# Nanobody edits against an Oceanospirillales PIN domain-containing protein

Target, a PIN domain-containing protein from Oceanospirillales: MSGSYLLDTNVFINAIRHQLQLPAAHYVYSVITELELLGFPGLASEEEHAIQMVLGQLTRVDLDPQVRAETIRVRRSSHMKLPDSIICASALVTAATLVTDDARLAQKYVGDVISLDALLNRD

Starting nanobody, numbered sequentially along the chain: QVQLVESGGGLVQAGDSLRLSCAASGLTSSVASMGWFRQAPGREREFVASIIFLVNRTYGTDSVKGRFAISRDNAKNTMYLQMNSLKPEDTAVYYCAAGPGIRRLSEFDYWGQGTQVTVSS

A model of the two together, with the target as the first chain:
């Protein structure tokens, strides 16, 4: 199984909430997703543990110079909000397929993109 | 309300196999893993094996590695423990557990009633 996938934050939430099993592949996440998930006001201790445990199984993409440069490029070309720009830049820098159910984000993203359902139905 | 129901325990002889099942319902977002623990008479409950849902990664205690395999059927919301080459020291009540943890008892919030496994020599 080849290729890397980056889940956007809402796909991540849905996958955890519905106890989904992703197909065997390399999964990465943006540091923005970590901040959005763990920074939610009123997050229960058990939910925090579950999110932290799951993220510990995946590879984090930080805001290093390459990701920052790509974020700037994405913002200039696509009129995206900053969190979305960082997520898209993280996917581009890692050559990952973006997994999102947000049609506006999917339309604006210039790299490979699939829905969560399409990901779950891969052989 | 999370419910965990174990089945498949019984009396077997050393060298035999058993397959334990845990049917789960009502799981919440705080549950990212399920596992099996066991408790022999007069001893503390101990970790046996666990599975992390999202990436299907498994963990197992050293004394059962190579003999026990944990798996999950997402469609039926059921977790299994395949126990091969059973030994008398595997005799215990086996508990299904669910929560955010990997192997620590305190990190599993939901528990089944347990199923007895007895291995005679």
């Amino acid at each position: 199984m080849s290729g890397s996938y980056l889940l956007d934050t809402n796909v991540f939430i849905n996958a955890i909430r519905h106890q989904l099993q992703l197909p065997a592949a390399h999964y990465v996440y943006s540091v923005i997703t970590e901040l959005e998930l763990l920074g939610f006001p009123g997050l229960a201790s058990e939910e925090e543990h579950a999110i932290q445990m799951v993220l510990g199984q995946l590879t984090r993409v930080d805001l290093d110079p390459q990701v920052r440069a790509e974020t700037i490029r994405v913002r200039r070309s696509s009129h995206m909000k900053l969190p979305d720009s960082i997520i898209c830049a993280s996917a581009l820098v890692t050559a990952a397929t973006l997994v999102t159910d947000d049609a506006r984000l999917a339309q604006k993203y210039v790299g490979d993109v699939i829905s969560l359902d399409a990901l779950l139905n891969r052989d | 309300q999370v419910q965990l129901v174990e089945s498949g325990g019984g009396l077997v002889q050393a060298g035999d196999s058993l397959r334990l099942s845990c049917a789960a319902s009502g799981l919440t977002s705080s549950v990212a893993s399920m596992g099996w623990f066991r408790q022999a008479p007069g001893r503390e409950r101990e970790f046996v094996a666990s599975i992390i849902f999202l990436v299907n990664r498994t963990y197992g205690t050293d004394s059962v590695k190579g003999r026990f395999a944990i798996s999950r059927d997402n469609a039926k919301n059921t977790m299994y423990l395949q126990m091969n080459s059973l030994k008398p020291e595997d005799t215990a009540v086996y508990y299904c557990a669910a929560g955010p943890g990997i192997r620590r008892l305190s990190e599993f919030d939901y528990w089944g009633q347990g199923t007895q496994v007895t291995v005679s020599s």

All structures and binding changes described here were computed, not measured.

## Serine 29 to glycine and isoleucine 52 to leucine

Binder Ser29, in CDR1, hydrogen-bonded to target Glu47, while Ile52, in CDR2, lay against target Met53 and Gln57. The double mutant was predicted to bind worse than the starting sequence. Gly29 only grazed the target, and Leu52 kept Gln57 but traded Met53 for Val54. Either the lost hydroxyl or the shifted branch point could have been responsible.

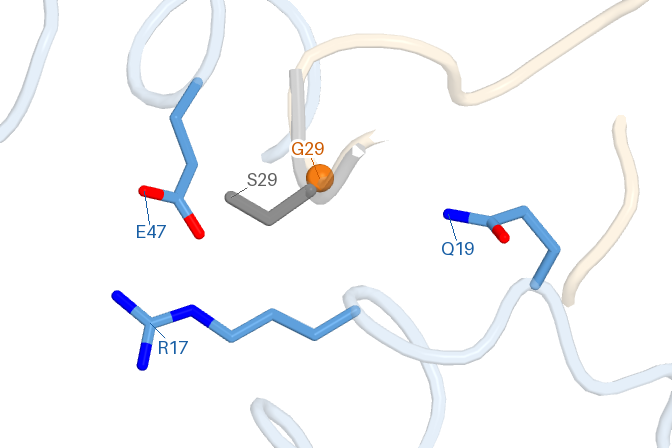
Serine 29 to glycine near target Arg17, Gln19 and Glu47, with the old side chain gray, the new residue orange and the target blue. Each close-up shows one of several predicted models, with close polar atoms joined by dashes; the text counts only contacts that most of the models share.

## Phenylalanine 53 to valine and aspartate 109 to glutamate

In CDR2, Phe53 rested on target Gln19; in CDR3, Asp109 sat near the like-charged target Glu46. Computed binding went down sharply, and no reliable pose emerged. Valine may have been too short to cover Gln19, while glutamate preserved the charge repulsion, but the two effects were not separated.

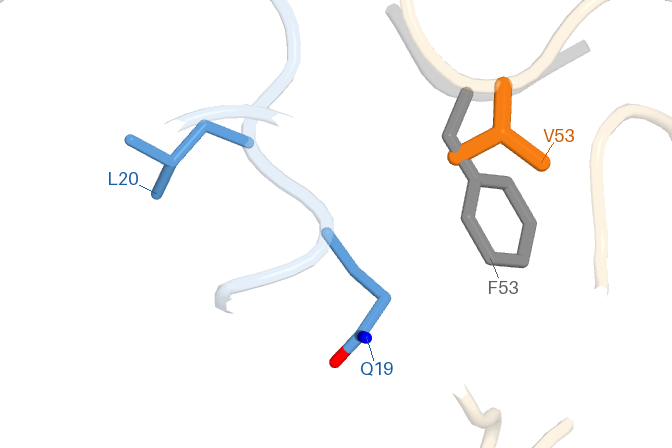
Phenylalanine 53 to valine beside target Gln19 and Leu20.

## Proline 100 to alanine

Pro100, in CDR3, contacted His49 and Ala50 on a target helix. This mutant was expected to be a much stronger binder and became the parent sequence. Ala100 touched the same pair, and binder Asn74 lost its hydrogen bond to target Gln21, so the contacts did not explain the gain. Removing the proline ring, which restricts the backbone and leaves it without an amide hydrogen, may have let the loop settle more comfortably.

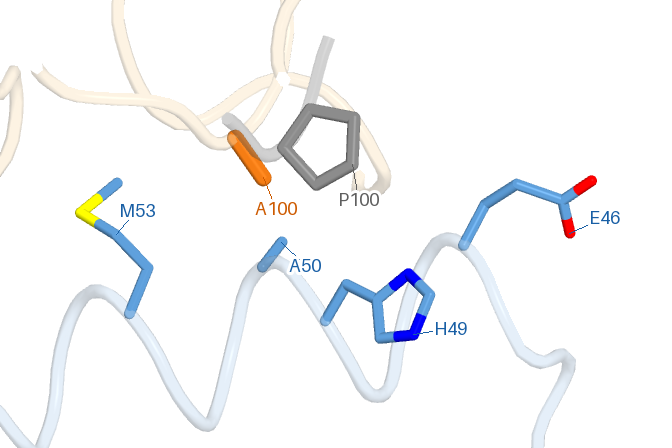
Proline 100 to alanine with target Glu46, His49, Ala50 and Met53.

## Serine 30 to tryptophan and isoleucine 102 to methionine

Ser30 of CDR1 touched target Glu46, and Ile102 of CDR3 touched target Met53. Predicted binding was essentially unchanged, and neither edit was kept. Trp30 spread across target Ile13, Ile16, Arg17, Ala50 and Ile51 and hydrogen-bonded to Glu47, while Met102 stayed on Met53. The broader contact brought no net benefit, perhaps because fitting the large ring carried a cost.

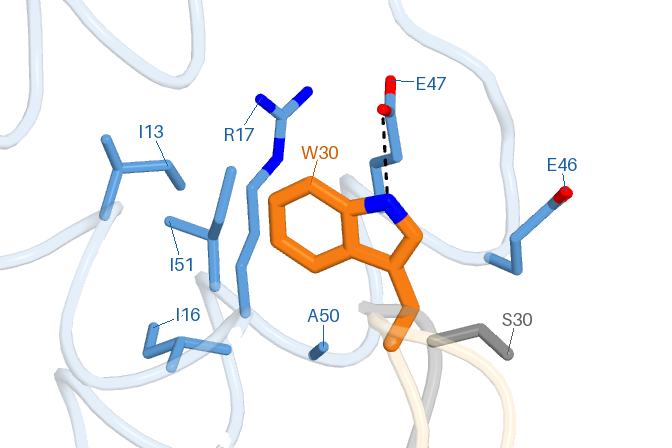
Serine 30 to tryptophan among target Ile13, Ile16, Arg17, Glu46, Glu47, Ala50 and Ile51.

## Serine 33 to tyrosine and phenylalanine 53 to leucine

Binder Ser33, in CDR1, only brushed target Met53, while binder Phe53 covered target Gln19. The mutant was predicted to bind far worse than the parent sequence. It could not be placed reliably on the target. Tyrosine may have crowded the helix carrying Met53, although a contribution from the leucine could not be excluded.

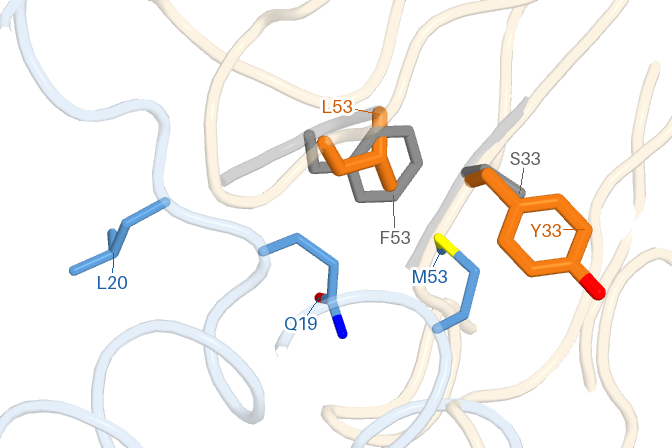
Serine 33 to tyrosine and phenylalanine 53 to leucine, overlaid on the parent pose near target Gln19, Leu20 and Met53.

## Phenylalanine 53 to tryptophan and arginine 57 to asparagine

Phe53 lay on target Gln19, and binder Arg57, also in CDR2, made two hydrogen bonds to target Gln57, one of them to its backbone. A weaker binder was expected from these edits. Trp53 still met Gln19, but the shorter Asn57 lost the backbone bond. Reduced reach or the bulkier ring probably outweighed new contacts from binder Asn56 and Arg72 to target Gln21.

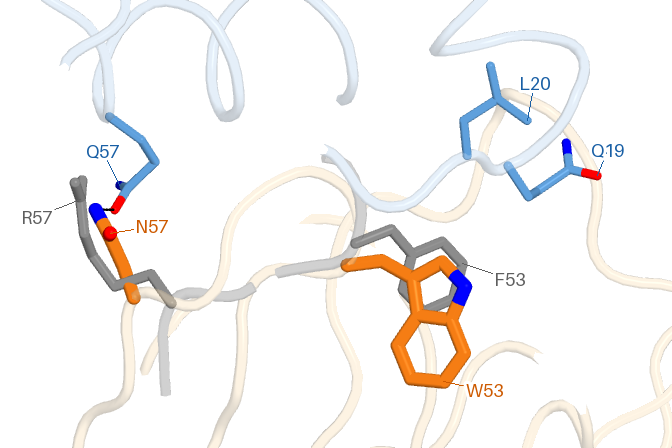
Phenylalanine 53 to tryptophan and arginine 57 to asparagine with target Gln19, Leu20 and Gln57.

## Leucine 27 to glycine

Leu27, in CDR1, also leaned on target Gln19. With this single edit, computed binding went down steeply. No dependable pose remained, suggesting that the leucine side chain mattered for enclosing Gln19, for holding CDR1 in shape, or for both.

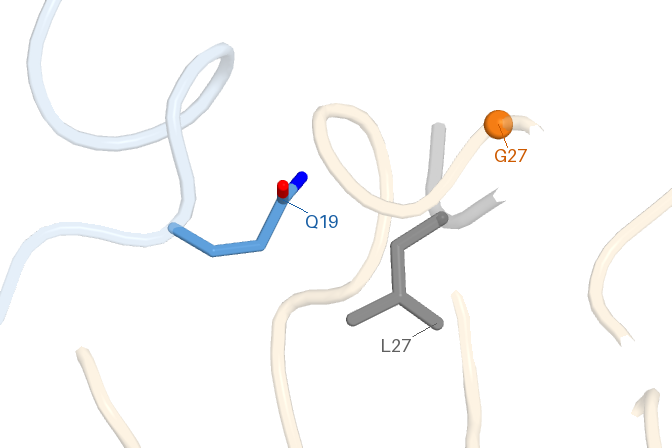
Leucine 27 to glycine, overlaid on the parent pose beside target Gln19.

## Phenylalanine 53 to tyrosine

This edit added one hydroxyl to the binder ring that sat against target Gln19. The mutant was expected to be a much weaker binder. Tyr53 retained the Gln19 contact, leaving no obvious cause. The hydroxyl may have lacked room or a hydrogen-bonding partner.

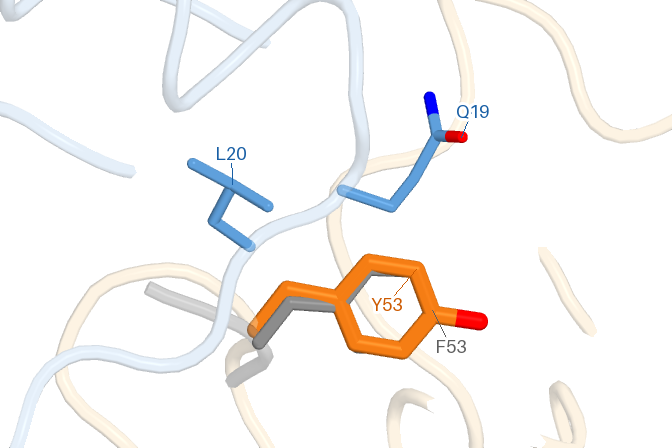
Phenylalanine 53 to tyrosine next to target Gln19 and Leu20.

## Serine 29 to leucine and aspartate 109 to tyrosine

In the parent sequence, Ser29 touched target Arg17 and hydrogen-bonded to Glu47, whereas Asp109 had no stable contact. Computed binding went up, and both edits joined Ala100 in the new parent sequence.

Leu29 gave up the hydrogen bond but reached target Ile13 and Ile16 while still touching Arg17 and Glu47. Tyr109 settled against target Glu46. Binder Val31 and Asn74 also gained hydrogen bonds to target Gln19 and Gln21, respectively, and binder Glu107 met target His49. Covering a hydrophobic patch and removing a negative charge near Glu46 were both plausible reasons, though neither edit was tested alone.

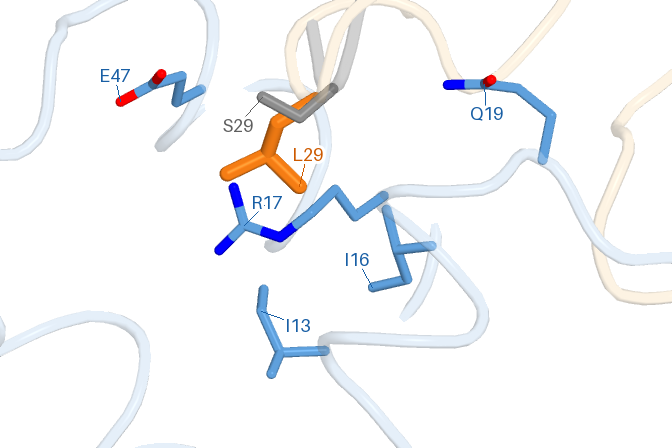
Serine 29 to leucine with target Ile13, Ile16, Arg17, Gln19 and Glu47.

## Leucine 27 to asparagine and serine 30 to arginine

Binder Leu27 contacted target Gln19, and Ser30 contacted target Glu46. Together the edits were predicted to make binding much worse. Arg30 formed a salt bridge with Glu46, but Asn27 left Gln19 for target Arg17. The glycine result suggested that losing the leucine was the problem, and the new charge pair did not rescue the mutant.

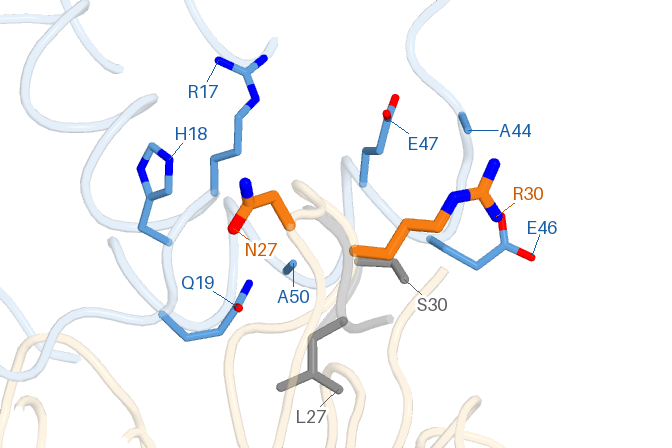
Serine 30 to arginine and leucine 27 to asparagine near target Arg17, Gln19, Glu46 and Glu47.

## Phenylalanine 53 to leucine and glutamate 107 to aspartate

Phe53 sat on target Gln19, and Glu107, in CDR3, on target His49. The mutant was predicted to bind about as well as the parent sequence, which was retained. Both replacements kept their partners. Position 53 therefore seemed to accept a sizeable nonpolar side chain without a ring, making Tyr33 the likelier cause of the earlier decline with Leu53.

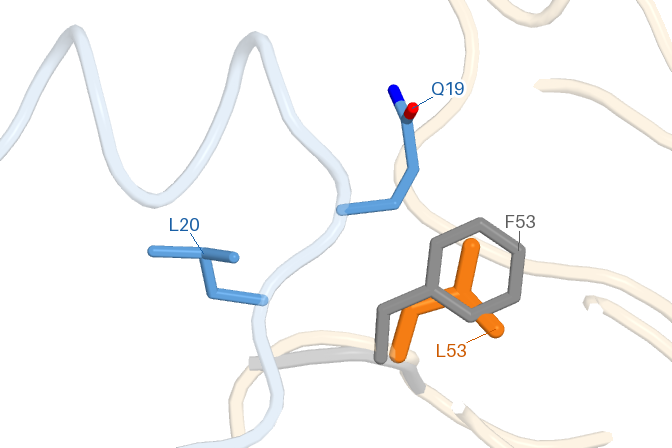
Phenylalanine 53 to leucine alongside target Gln19 and Leu20.

## Asparagine 56 to glycine

Asn56, in CDR2, rested against target Gln21. Without its side chain, the nanobody was expected to be a weaker binder. Gly56 scarcely reached Gln21, and other contacts shifted: binder Leu54 gained target Phe12 and Leu20, but Leu29 lost target Ile13, and Val31 and Arg57 each lost a hydrogen bond. The asparagine probably helped position the loop as well as touching the target.

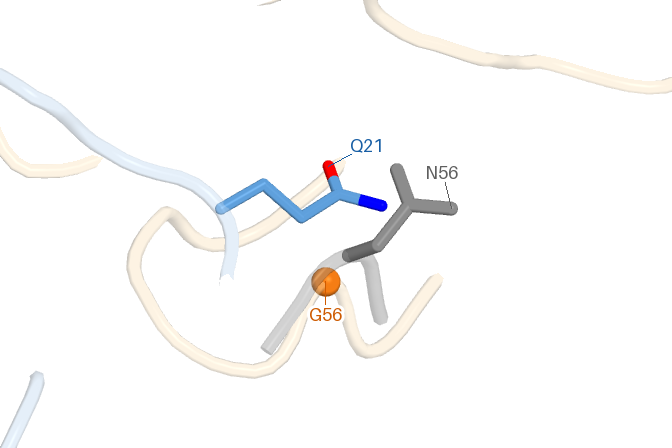
Asparagine 56 to glycine at target Gln21.

## Isoleucine 52 to histidine and phenylalanine 53 to leucine

These binder neighbours touched different target sites: Ile52 met Met53 and Gln57, and Phe53 met Gln19. Computed binding fell heavily, with no trustworthy pose. Because Leu53 had been tolerated in the mutant carrying Asp107, suspicion fell on His52, a polar ring poorly suited to lying against methionine.

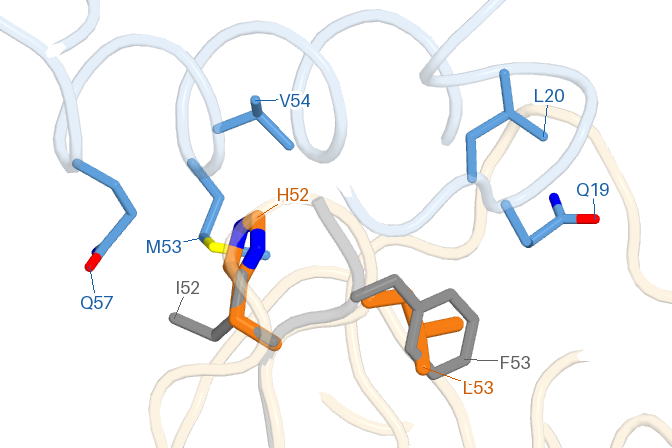
Isoleucine 52 to histidine and phenylalanine 53 to leucine, overlaid on the parent pose near target Gln19, Met53 and Gln57.

## Isoleucine 52 to phenylalanine

Here the binder side chain touching target Met53 and Gln57 was enlarged but stayed nonpolar. The mutant was predicted to bind much worse, and its placement was uncertain. Hydrophobicity alone was apparently insufficient, and the site probably required the compact, branched shape of isoleucine.

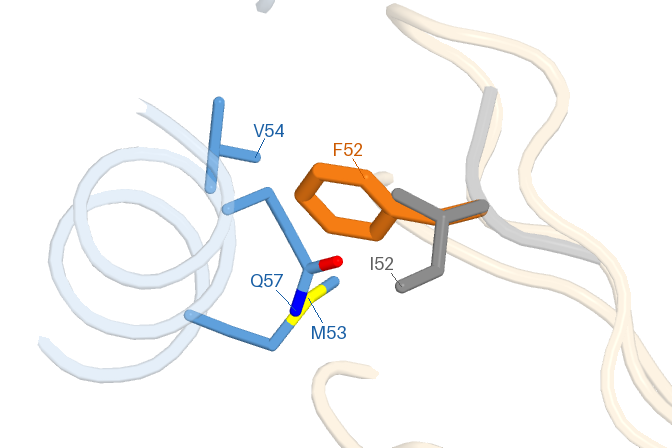
Isoleucine 52 to phenylalanine, overlaid on the parent pose with target Met53, Val54 and Gln57.

## Phenylalanine 53 to tyrosine and tyrosine 59 to threonine

Binder Phe53 covered target Gln19, while Tyr59, in CDR2, hydrogen-bonded to target Gln57. Relative to the parent sequence, computed binding went down. Tyr53 stayed on Gln19, Thr59 made no lasting contact, and binder Asn74 lost its hydrogen bond to target Gln21. Since Tyr53 had been unfavorable alone, the cost of shortening residue 59 remained unclear.

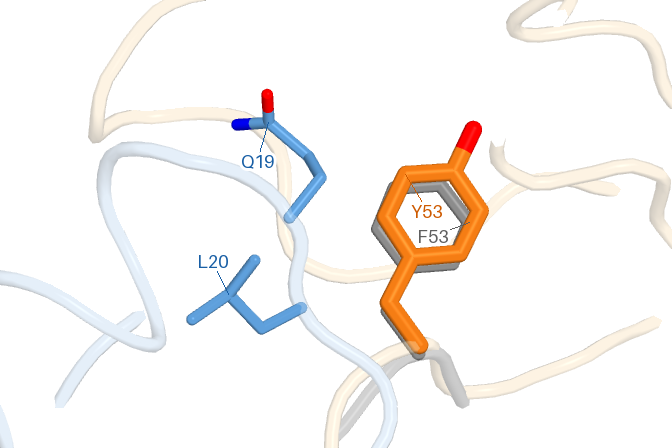
Phenylalanine 53 to tyrosine near target Gln19 and Leu20.

## Valine 31 to aspartate and isoleucine 52 to threonine

Val31, in CDR1, made a backbone hydrogen bond to target Gln19, and Ile52 contacted target Met53 and Gln57. A far weaker binder was expected. No credible pose was obtained. Aspartate may have disturbed CDR1, and threonine kept the branching of isoleucine but offered less nonpolar surface, so either could have contributed.

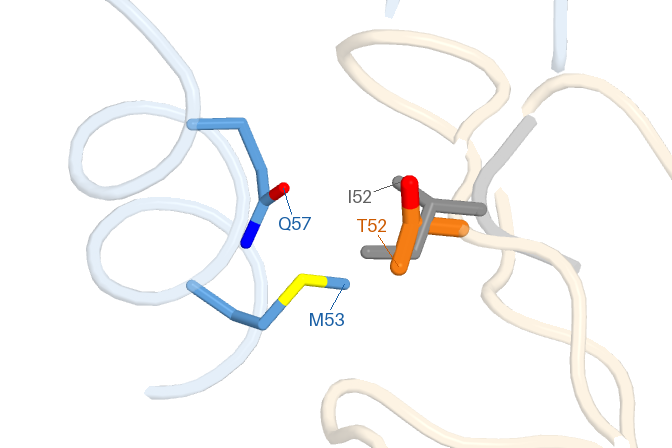
Isoleucine 52 to threonine, overlaid on the parent pose beside target Met53 and Gln57.

## Final design and target preferences

The best design carried Leu29, Ala100 and Tyr109. It had a confidently modelled interface and was predicted to bind far better than the starting nanobody.

Final sequence: QVQLVESGGGLVQAGDSLRLSCAASGLTLSVASMGWFRQAPGREREFVASIIFLVNRTYGTDSVKGRFAISRDNAKNTMYLQMNSLKPEDTAVYYCAAGAGIRRLSEFYYWGQGTQVTVSS

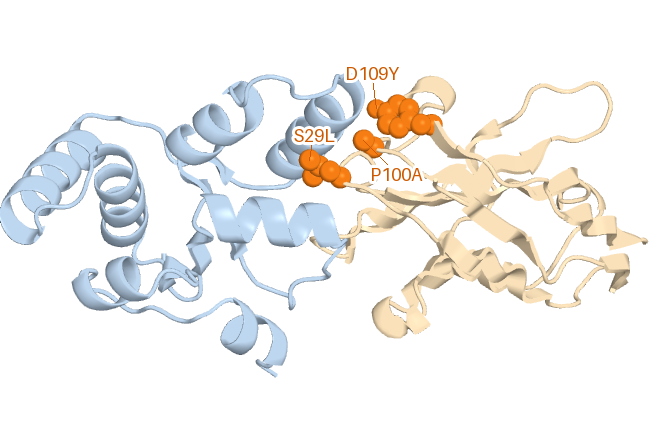
The whole final complex, with the target pale blue, the binder pale orange and the side chains that differ from the start as orange spheres.

The predictions favored enclosing the target loop from Gln19 to Leu22. Binder Leu27 and a sizeable nonpolar residue at 53, phenylalanine or leucine, covered Gln19, which also hydrogen-bonded with Thr28, Val31 and framework Arg72. Binder Asn56 and Asn74 held target Gln21, and Leu54 paired backbone to backbone with target Leu22 while touching Ala15 and Val54.

On the target helices, the predictions favored binder Ile52 against Met53, with the long polar Arg57 and Tyr59 reaching Gln57. The clearest single gain came from Ala100 against target His49 and Ala50, where its backbone also hydrogen-bonded to His49 in the final model. Binder Leu29 on the Ile13 and Ile16 patch and uncharged Tyr109 beside Glu46 were favored as a pair.

The clearest binder edits to avoid were glycine at 27 or 56, phenylalanine at 52 and tyrosine at 53. Polar residues at 27 or 52, aspartate at 31 and bulk at 33 were also suspect, though seen only in double mutants. Extra contacts or a salt bridge from position 30 did not ensure better predicted binding.